Tuning a nanobody against a Pseudomonas RICIN domain-containing protein

The target is a RICIN domain-containing protein from Pseudomonas, or possibly one domain of it. The site combines a loop near the N-terminus with a charged patch formed by a helix and nearby strands.

Target sequence: MKPLKKFSDVPGPSVIIPEGVYKIYTHLTNINLISMTLTGAPPIVNLWHENTEPQSKWRITYEEKYEAHLIYNERAPSKSLFVADYSDVFVEKRPIIYRPPHFWAFKSAGDKDVYFIESMHNFHVLDVNGSNMADGTRIIAWPYKGSANQKFKLVRV

Starting nanobody (VHH): QVQLVESGGALVQPGGSLRLSCAASGFTFPDYIMRWYRQAPGKEREWVAAIYPGDGRTTYEDSVKGRFTISRDDARNTVYLQMNSLKPEDTAVYYCAAREGRVIGGVIIAGDIDHWGQGTQVTVSS

The two are predicted to dock like this:
């Protein structure tokens, strides 16, 4: 007997993001962005102040075969955002086959260009840990609550 | 009622070309993501190509890139698959599929329901 699949509780229809390079801002402030750390094996993702560095820019692609998105980092172009374990978010080399932890759905959060960014692994969403707006605050994947710290604004660069 | 009807499947020699057509009716064609899939005997159905509403962006499975071209004709409510440099591995039943994709604010709001044609047989044989 197949195990029962966990279902998404994130509302709204799925959105296909136009392929391109984006800055991804927390909707808590609309000026603080998510950025890959320059250290770590694998690197993690933190909230950071506005900047133009490659590690703060994300190439979003839609993989039609899997009906889901990959979110690559411009500093490390072969590495993409992924969820490990329950809530840990890292940036690591994309596998050549489908691996749900590396794949994401975008669901409208109401405001223009503002989304919940949902993991295809466990349907957790990107989350600014504790709603802490300080530089270095970890970005995690957390169960959907619809709170402002789970909403992200995409700005194409 | 949504209908998709594929045509143009044939027996062709390796290196040959075919153009498949998928005539659509019963919906507002420009608001749909149009796709081709194929299924070889004993294998799972696999995605081949897609064409999106709005800017008409196309995307392809790696094994067909550079050989296959998806296109659409809004006046005829028809999507095409031009297949060049055909190989025996391309032998399959080819299916047209449609899913609603409304373009709002520069993004595509994807529907939940796929509509399928009945398929057309392509055989590539030496």
């Amino acid at each position: 007997m197949k195990p029962l699949k966990k279902f998404s509780d994130v509302p709204g229809p799925s959105v296909i993001i136009p392929e391109g390079v984006y800055k991804i801002y927390t909707h808590l402030t609309n000026i603080n962005l998510i950025s890959m750390t320059l250290t770590g094996a694998p690197p993690i993702v933190n909230l950071w102040h506005e900047n133009t560095e490659p590690q703060s820019k994300w190439r979003i692609t839609y993989e039609e075969k899997y009906e889901a998105h990959l979110i690559y980092n411009e500093r490390a172009p072969s590495k993409s955002l992924f969820v490990a374990d329950y809530s840990d978010v890292f940036v690591e080399k994309r596998p050549i086959i489908y691996r749900p932890p590396h794949f994401w759905a975008f669901k409208s959060a109401g405001d223009k260009d503002v989304y919940f960014i949902e993991s295809m692994h466990n349907f957790h969403v990107l989350d600014v840990n504790g709603s802490n707006m300080a530089d270095g605050t970890r970005i995690i994947a957390w169960p959907y609550k619809g709170s402002a710290n789970q909403k992200f604004k995409l700005v194409r660069v | 009622q949504v209908q998709l009807v594929e045509s143009g499947g044939a027996l062709v020699q390796p290196g040959g070309s075919l153009r498949l057509s998928c005539a659509a009716s019963g919906f507002t064609f420009p608001d749909y993501i149009m796709r081709w899939y194929r299924q070889a005997p004993g294998k799972e159905r696999e995605w081949v190509a897609a064409i999106y509403p709005g800017d008409g962006r196309t995307t392809y499975e790696d094994s067909v890139k550079g050989r296959f071209t998806i296109s659409r004709d809004d006046a005829r409510n028809t999507v095409y698959l031009q297949m060049n440099s055909l190989k025996p591995e391309d032998t399959a039943v080819y299916y047209c599929a449609a899913r609603e994709g409304r373009v709002i604010g520069g993004v595509i709001i994807a529907g939940d329901i796929d509509h399928w044609g009945q398929g057309t047989q392509v055989t590539v044989s030496s």

Every structure and outcome here is a computer prediction, and none is measured. Residues are numbered sequentially along each chain, without an antibody numbering scheme.

At the start, the binder's CDR3 runs along the target loop, with binder residues V107 to A110 beside target residues P13 to P18. At the charged patch, the binder's R35, W47, A50, Y52 and T59 surround target E64. Binder R99 pairs with target E67, and binder E61 with target K65. Each round alters the current lead, the best design so far.

1. What is your verdict on V107F with I108V: a help, a hindrance or neither? A large hindrance to predicted binding. In the binder's CDR3, V107 rests against target V15 and P18, while I108 lies on target I16 and shares a backbone hydrogen bond with it. The variant has no reliable pose, so its contacts are unknown. Phenylalanine may be too bulky, or valine may cover too little of I16, but the two effects cannot be separated.

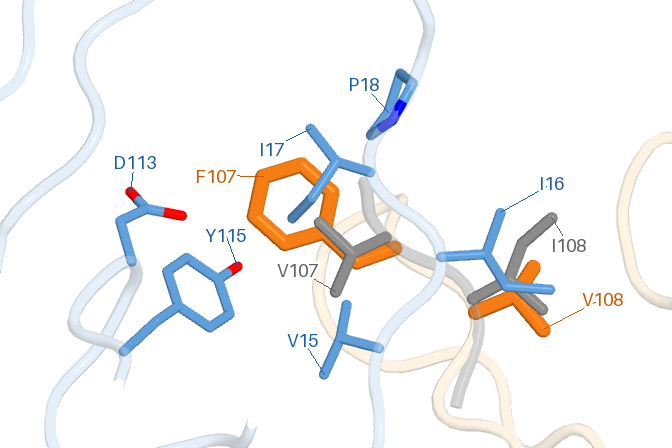
V107F and I108V near target V15, I16 and P18, with old side chains in gray, new ones in orange and target residues in blue. Each close-up shows one of several predicted models, with close polar atoms joined by dashes; the text follows the consensus of the predictions, so the two can differ.

2. How does V107T alone change binding? It erodes predicted binding. Threonine has nearly the shape of valine but trades a methyl group for a hydroxyl, and the variant cannot be placed on the target with confidence. Because target V15 and P18 offer nonpolar side chains, a reasonable inference is that a polar group is poorly accommodated here, even at a similar size.

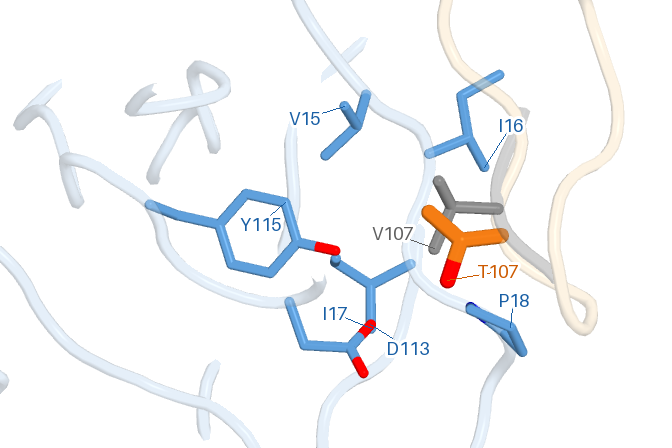
V107T beside target V15, P18 and Y115.

3. Is the variant with R35Q and G105Y an improvement? No, it is a large predicted regression. The binder's R35, in CDR1, lies against target E64 and forms a salt bridge with it, which neutral glutamine cannot do. G105, in CDR3, has no lasting target contact, although glycine can let a loop turn in ways that tyrosine resists. No dependable pose emerges, and either change could be responsible.

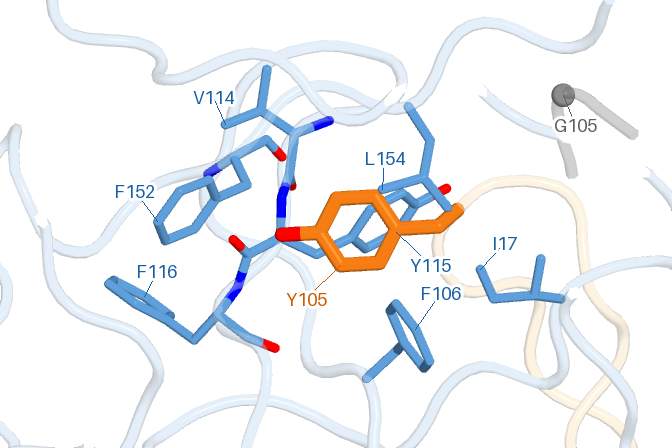
G105Y, overlaid on the current lead's pose, with target I17, Y115 and F116.

4. Would you call V107F with I108W a help, a hindrance or neither? A severe hindrance, by prediction. Two large aromatic groups replace the compact CDR3 side chains that meet target V15, P18 and I16, and the binder's placement becomes uncertain. Crowding could keep the two backbones from pairing. V107F is shared with round 1, which makes it a suspect, but neither round tests it alone.

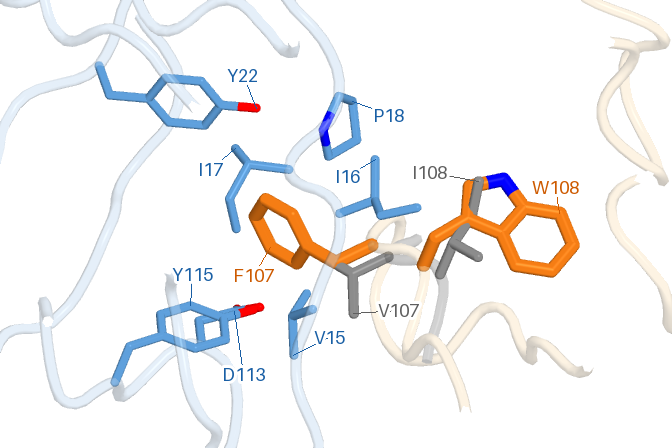
V107F and I108W with target V15, I16, P18 and Y115.

5. What does R99W do to binding? It sharply erodes modelled binding. The binder's R99, in CDR3, forms a salt bridge with target E67. Tryptophan removes the positive charge and puts a rigid ring system beside an acidic patch. The variant yields no trustworthy pose, so loss of the charge pair is a likely explanation, with bulk as another.

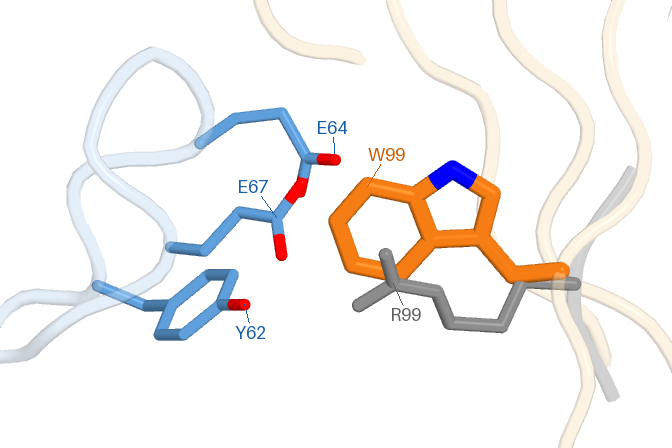
R99W, superimposed on the current lead's pose, near target Y62, E64 and E67.

6. Do R99N and A110N together improve binding? No, the prediction is a steep regression. Asparagine at binder position 99 is short and neutral, so it cannot preserve the salt bridge to target E67. Further along CDR3, A110 touches target I16 and makes a backbone hydrogen bond with target S14, and a polar amide may sit poorly against I16. With no reliable pose and two changes at once, the cost cannot be apportioned.

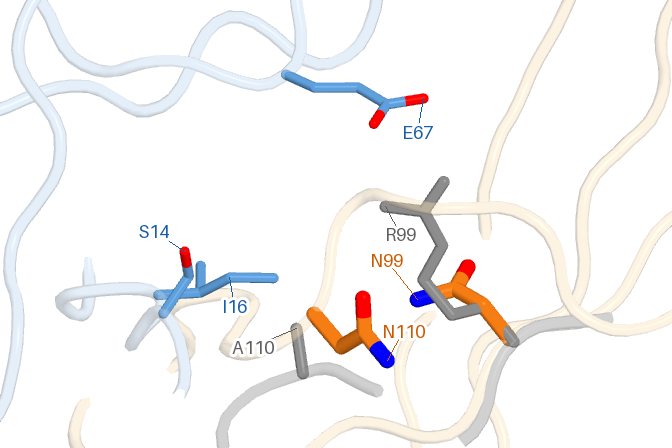
R99N and A110N, laid over the current lead's pose, with target S14, I16 and E67.

7. Is A110L a help, a hindrance or neither? A large help to predicted binding. Leucine keeps the backbone hydrogen bond to target S14 and the contact with I16, and now also presses against S14. The longer nonpolar side chain probably fills space that alanine leaves open. The interface adjusts elsewhere too: the binder's framework Y37 gains a hydrogen bond to target E67, and binder Y52 reaches target I16. Meanwhile binder E61 loses its salt bridge to target K65, and binder V107 loses touch with target V15. A110L is carried forward in the current lead.

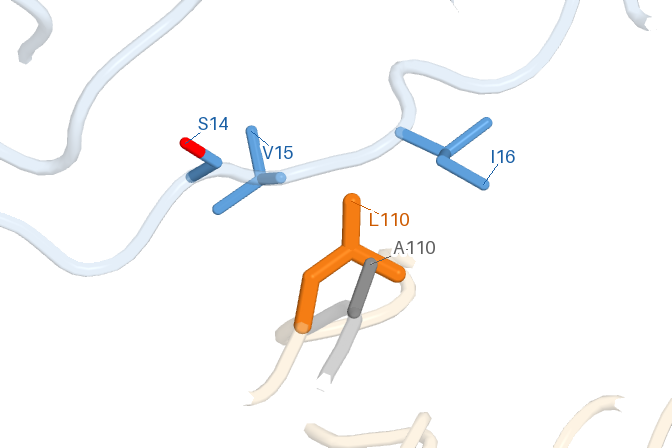
A110L beside target S14, V15 and I16.

8. How do T59K and I109H together change binding? They boost it, as modelled. In the binder's CDR2, T59 only grazes target E64. Lysine lies against E64, forms a salt bridge with target E19 and donates a hydrogen bond to the backbone of target Y62. In CDR3, H109 keeps isoleucine's contact with target V15 but gives up P13, while binder V107 regains V15. Lysine's reach and charge look like the source of the gain, though the pair does not establish that. Both changes join the current lead.

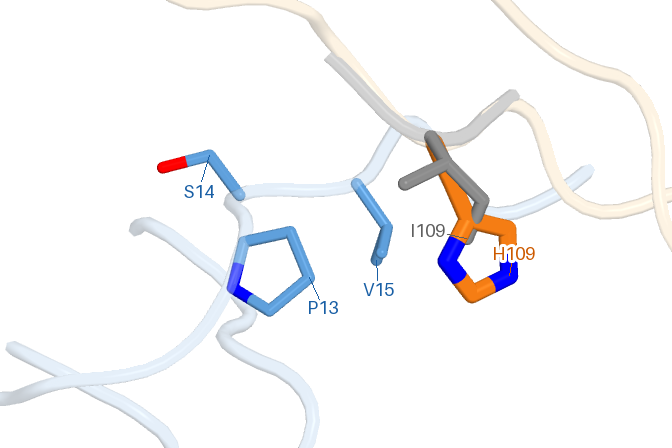
I109H next to target P13, S14 and V15.

9. Does the A50R variant represent an improvement? No, it is a major regression in computed binding. The binder's A50, in CDR2, sits against target E64. Arginine keeps that contact and adds a salt bridge, but binder K59 loses its hydrogen bond to the backbone of target Y62. These contacts do not fully explain so large a drop. Possibly a long cation crowds a spot already flanked by the binder's R35 and K59, at a cost that outweighs the new charge pair.

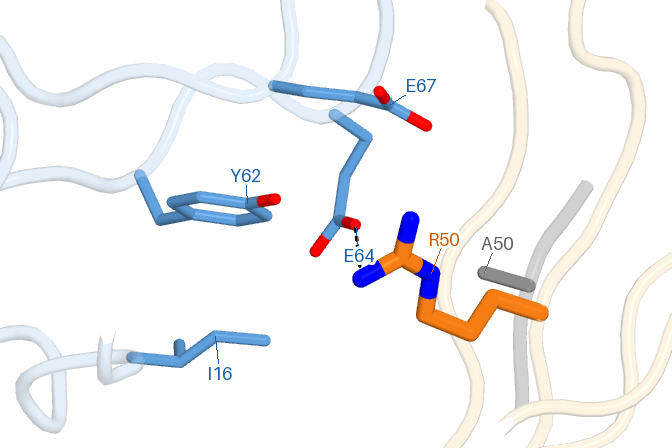
A50R among target I16, Y62, E64 and E67.

10. How would you judge I108L with L110V: help, hindrance or neither? A predicted hindrance. Both CDR3 positions keep their backbone hydrogen bonds and their contacts with target I16 and S14, and the only contact lost is between binder A50 and target E64. The contacts therefore explain little. Valine's shorter reach or leucine's different branching may loosen the fit against the same neighbours.

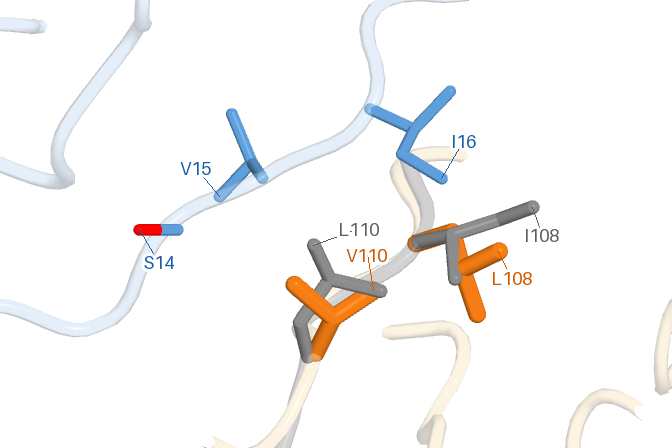
I108L and L110V along target S14, V15 and I16.

11. What effect does K59R have on binding? It erodes expected binding. Arginine at this CDR2 position retains the salt bridge to target E19, but loses lysine's hydrogen bond to the target Y62 backbone and its contact with target E64. Positive charge alone appears insufficient: lysine's slim chain and compact tip seem to fit where arginine's broad, flat end does not.

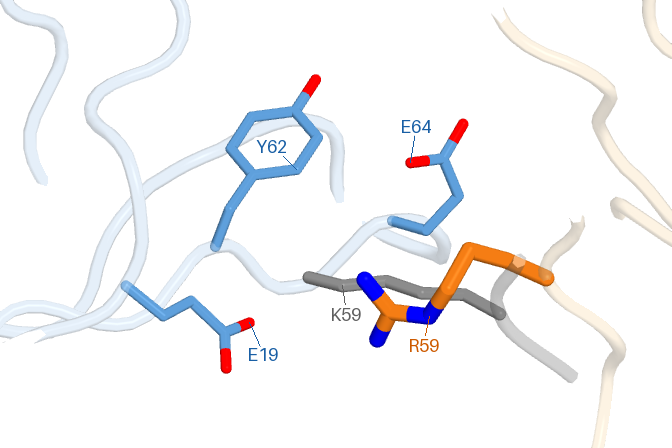
K59R with target E19, Y62 and E64.

12. Is Y52H with I108D an improvement? No, it is a large modelled regression, with no dependable pose. The binder's Y52, in CDR2, leans on target E64 and hydrogen bonds to it, a role histidine could in principle fill. Aspartate at binder position 108 puts a charge where isoleucine meets the nonpolar target I16. That seems the harsher change on chemical grounds, although this round does not isolate it.

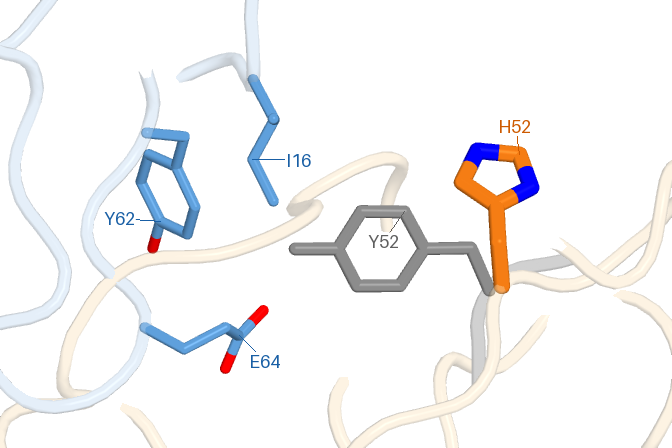
Y52H, overlaid on the current lead's pose, near target I16, Y62 and E64.

13. What is your verdict on Y52H with H109Y: a help, a hindrance or neither? A help to predicted binding. Binder H52 preserves both the hydrogen bond and the close contact with target E64. In CDR3, Y109 covers target P13 as well as V15, and aromatic rings often stack well on proline. That plausibly explains the gain, though H52 may contribute. The result also points to I108D as the main problem in round 12. Y52H and H109Y both enter the current lead.

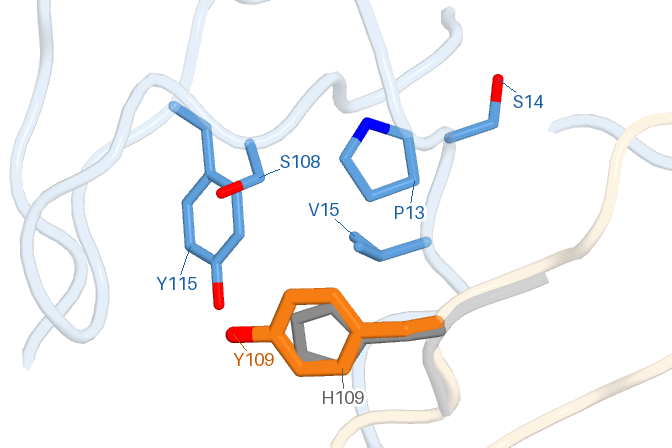
H109Y with target P13, V15, S108 and Y115.

14. How do R35K and Y109F change binding? They leave predicted binding about as it is. In the current lead, the binder's R35 bridges to both target E64 and E67, whereas lysine pairs only with E67. Binder F109 covers target P13 and V15 as tyrosine does, suggesting that the ring matters more than the hydroxyl. Opposing effects could also be cancelling. Neither change is kept.

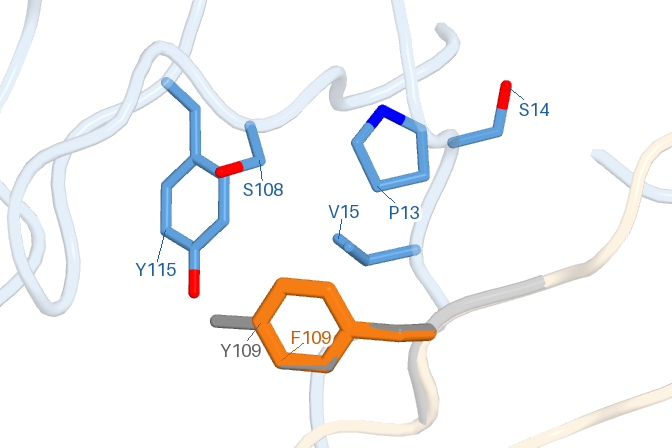
Y109F with target P13, V15, S108 and Y115.

15. Does V107P improve binding? No, it brings a large predicted regression. Valine's contacts with target V15 and P18 give way to a pose too uncertain to interpret. Proline is nonpolar, but it restricts the backbone and lacks an amide hydrogen. It may distort CDR3 just beside the backbone pairing of binder I108 with target I16.

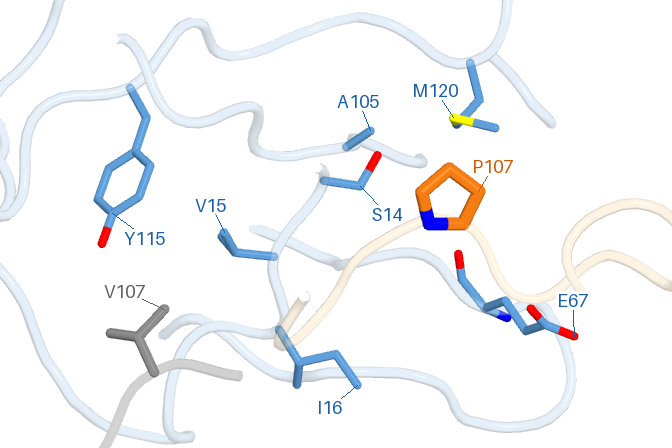
V107P, superimposed on the current lead's pose, near target S14, V15 and I16.

The best design overall is the one from round 13. It carries Y52H, T59K, I109Y and A110L relative to the start, and is predicted to bind far better.

Final sequence: QVQLVESGGALVQPGGSLRLSCAASGFTFPDYIMRWYRQAPGKEREWVAAIHPGDGRTKYEDSVKGRFTISRDDARNTVYLQMNSLKPEDTAVYYCAAREGRVIGGVIYLGDIDHWGQGTQVTVSS

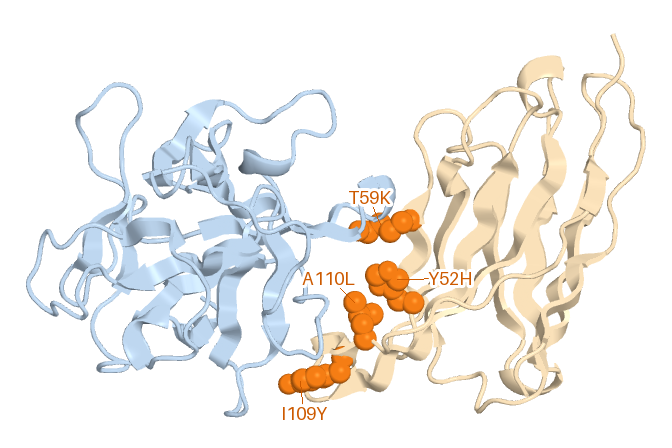
The whole final complex, with the target in pale blue, the binder in pale orange and side chains that differ from the start as orange spheres.

Along the target loop, the predictions favor a CDR3 that pairs its backbone with target S14 and I16 and presents well-fitted nonpolar side chains. On the binder, that means valine at 107, isoleucine at 108, probably an aromatic ring at 109, and leucine at 110, the only gain traced to a single change. Threonine and proline are disfavored at 107. Variants with large aromatics at 107 and 108, or aspartate at 108, also fare poorly, though that evidence comes from paired changes.

Around the target's acidic E19, E64 and E67, the predictions favor carefully placed positive charge on the binder: arginine at 99, lysine at 59, and arginine or perhaps lysine at 35. Hydrogen bonds from binder Y37 and H52 and contact from W47 complete this patch, with a small alanine at 50. The changes to avoid here are those that remove the existing positive charges, swap the lysine at 59 for arginine, or push another arginine in at 50.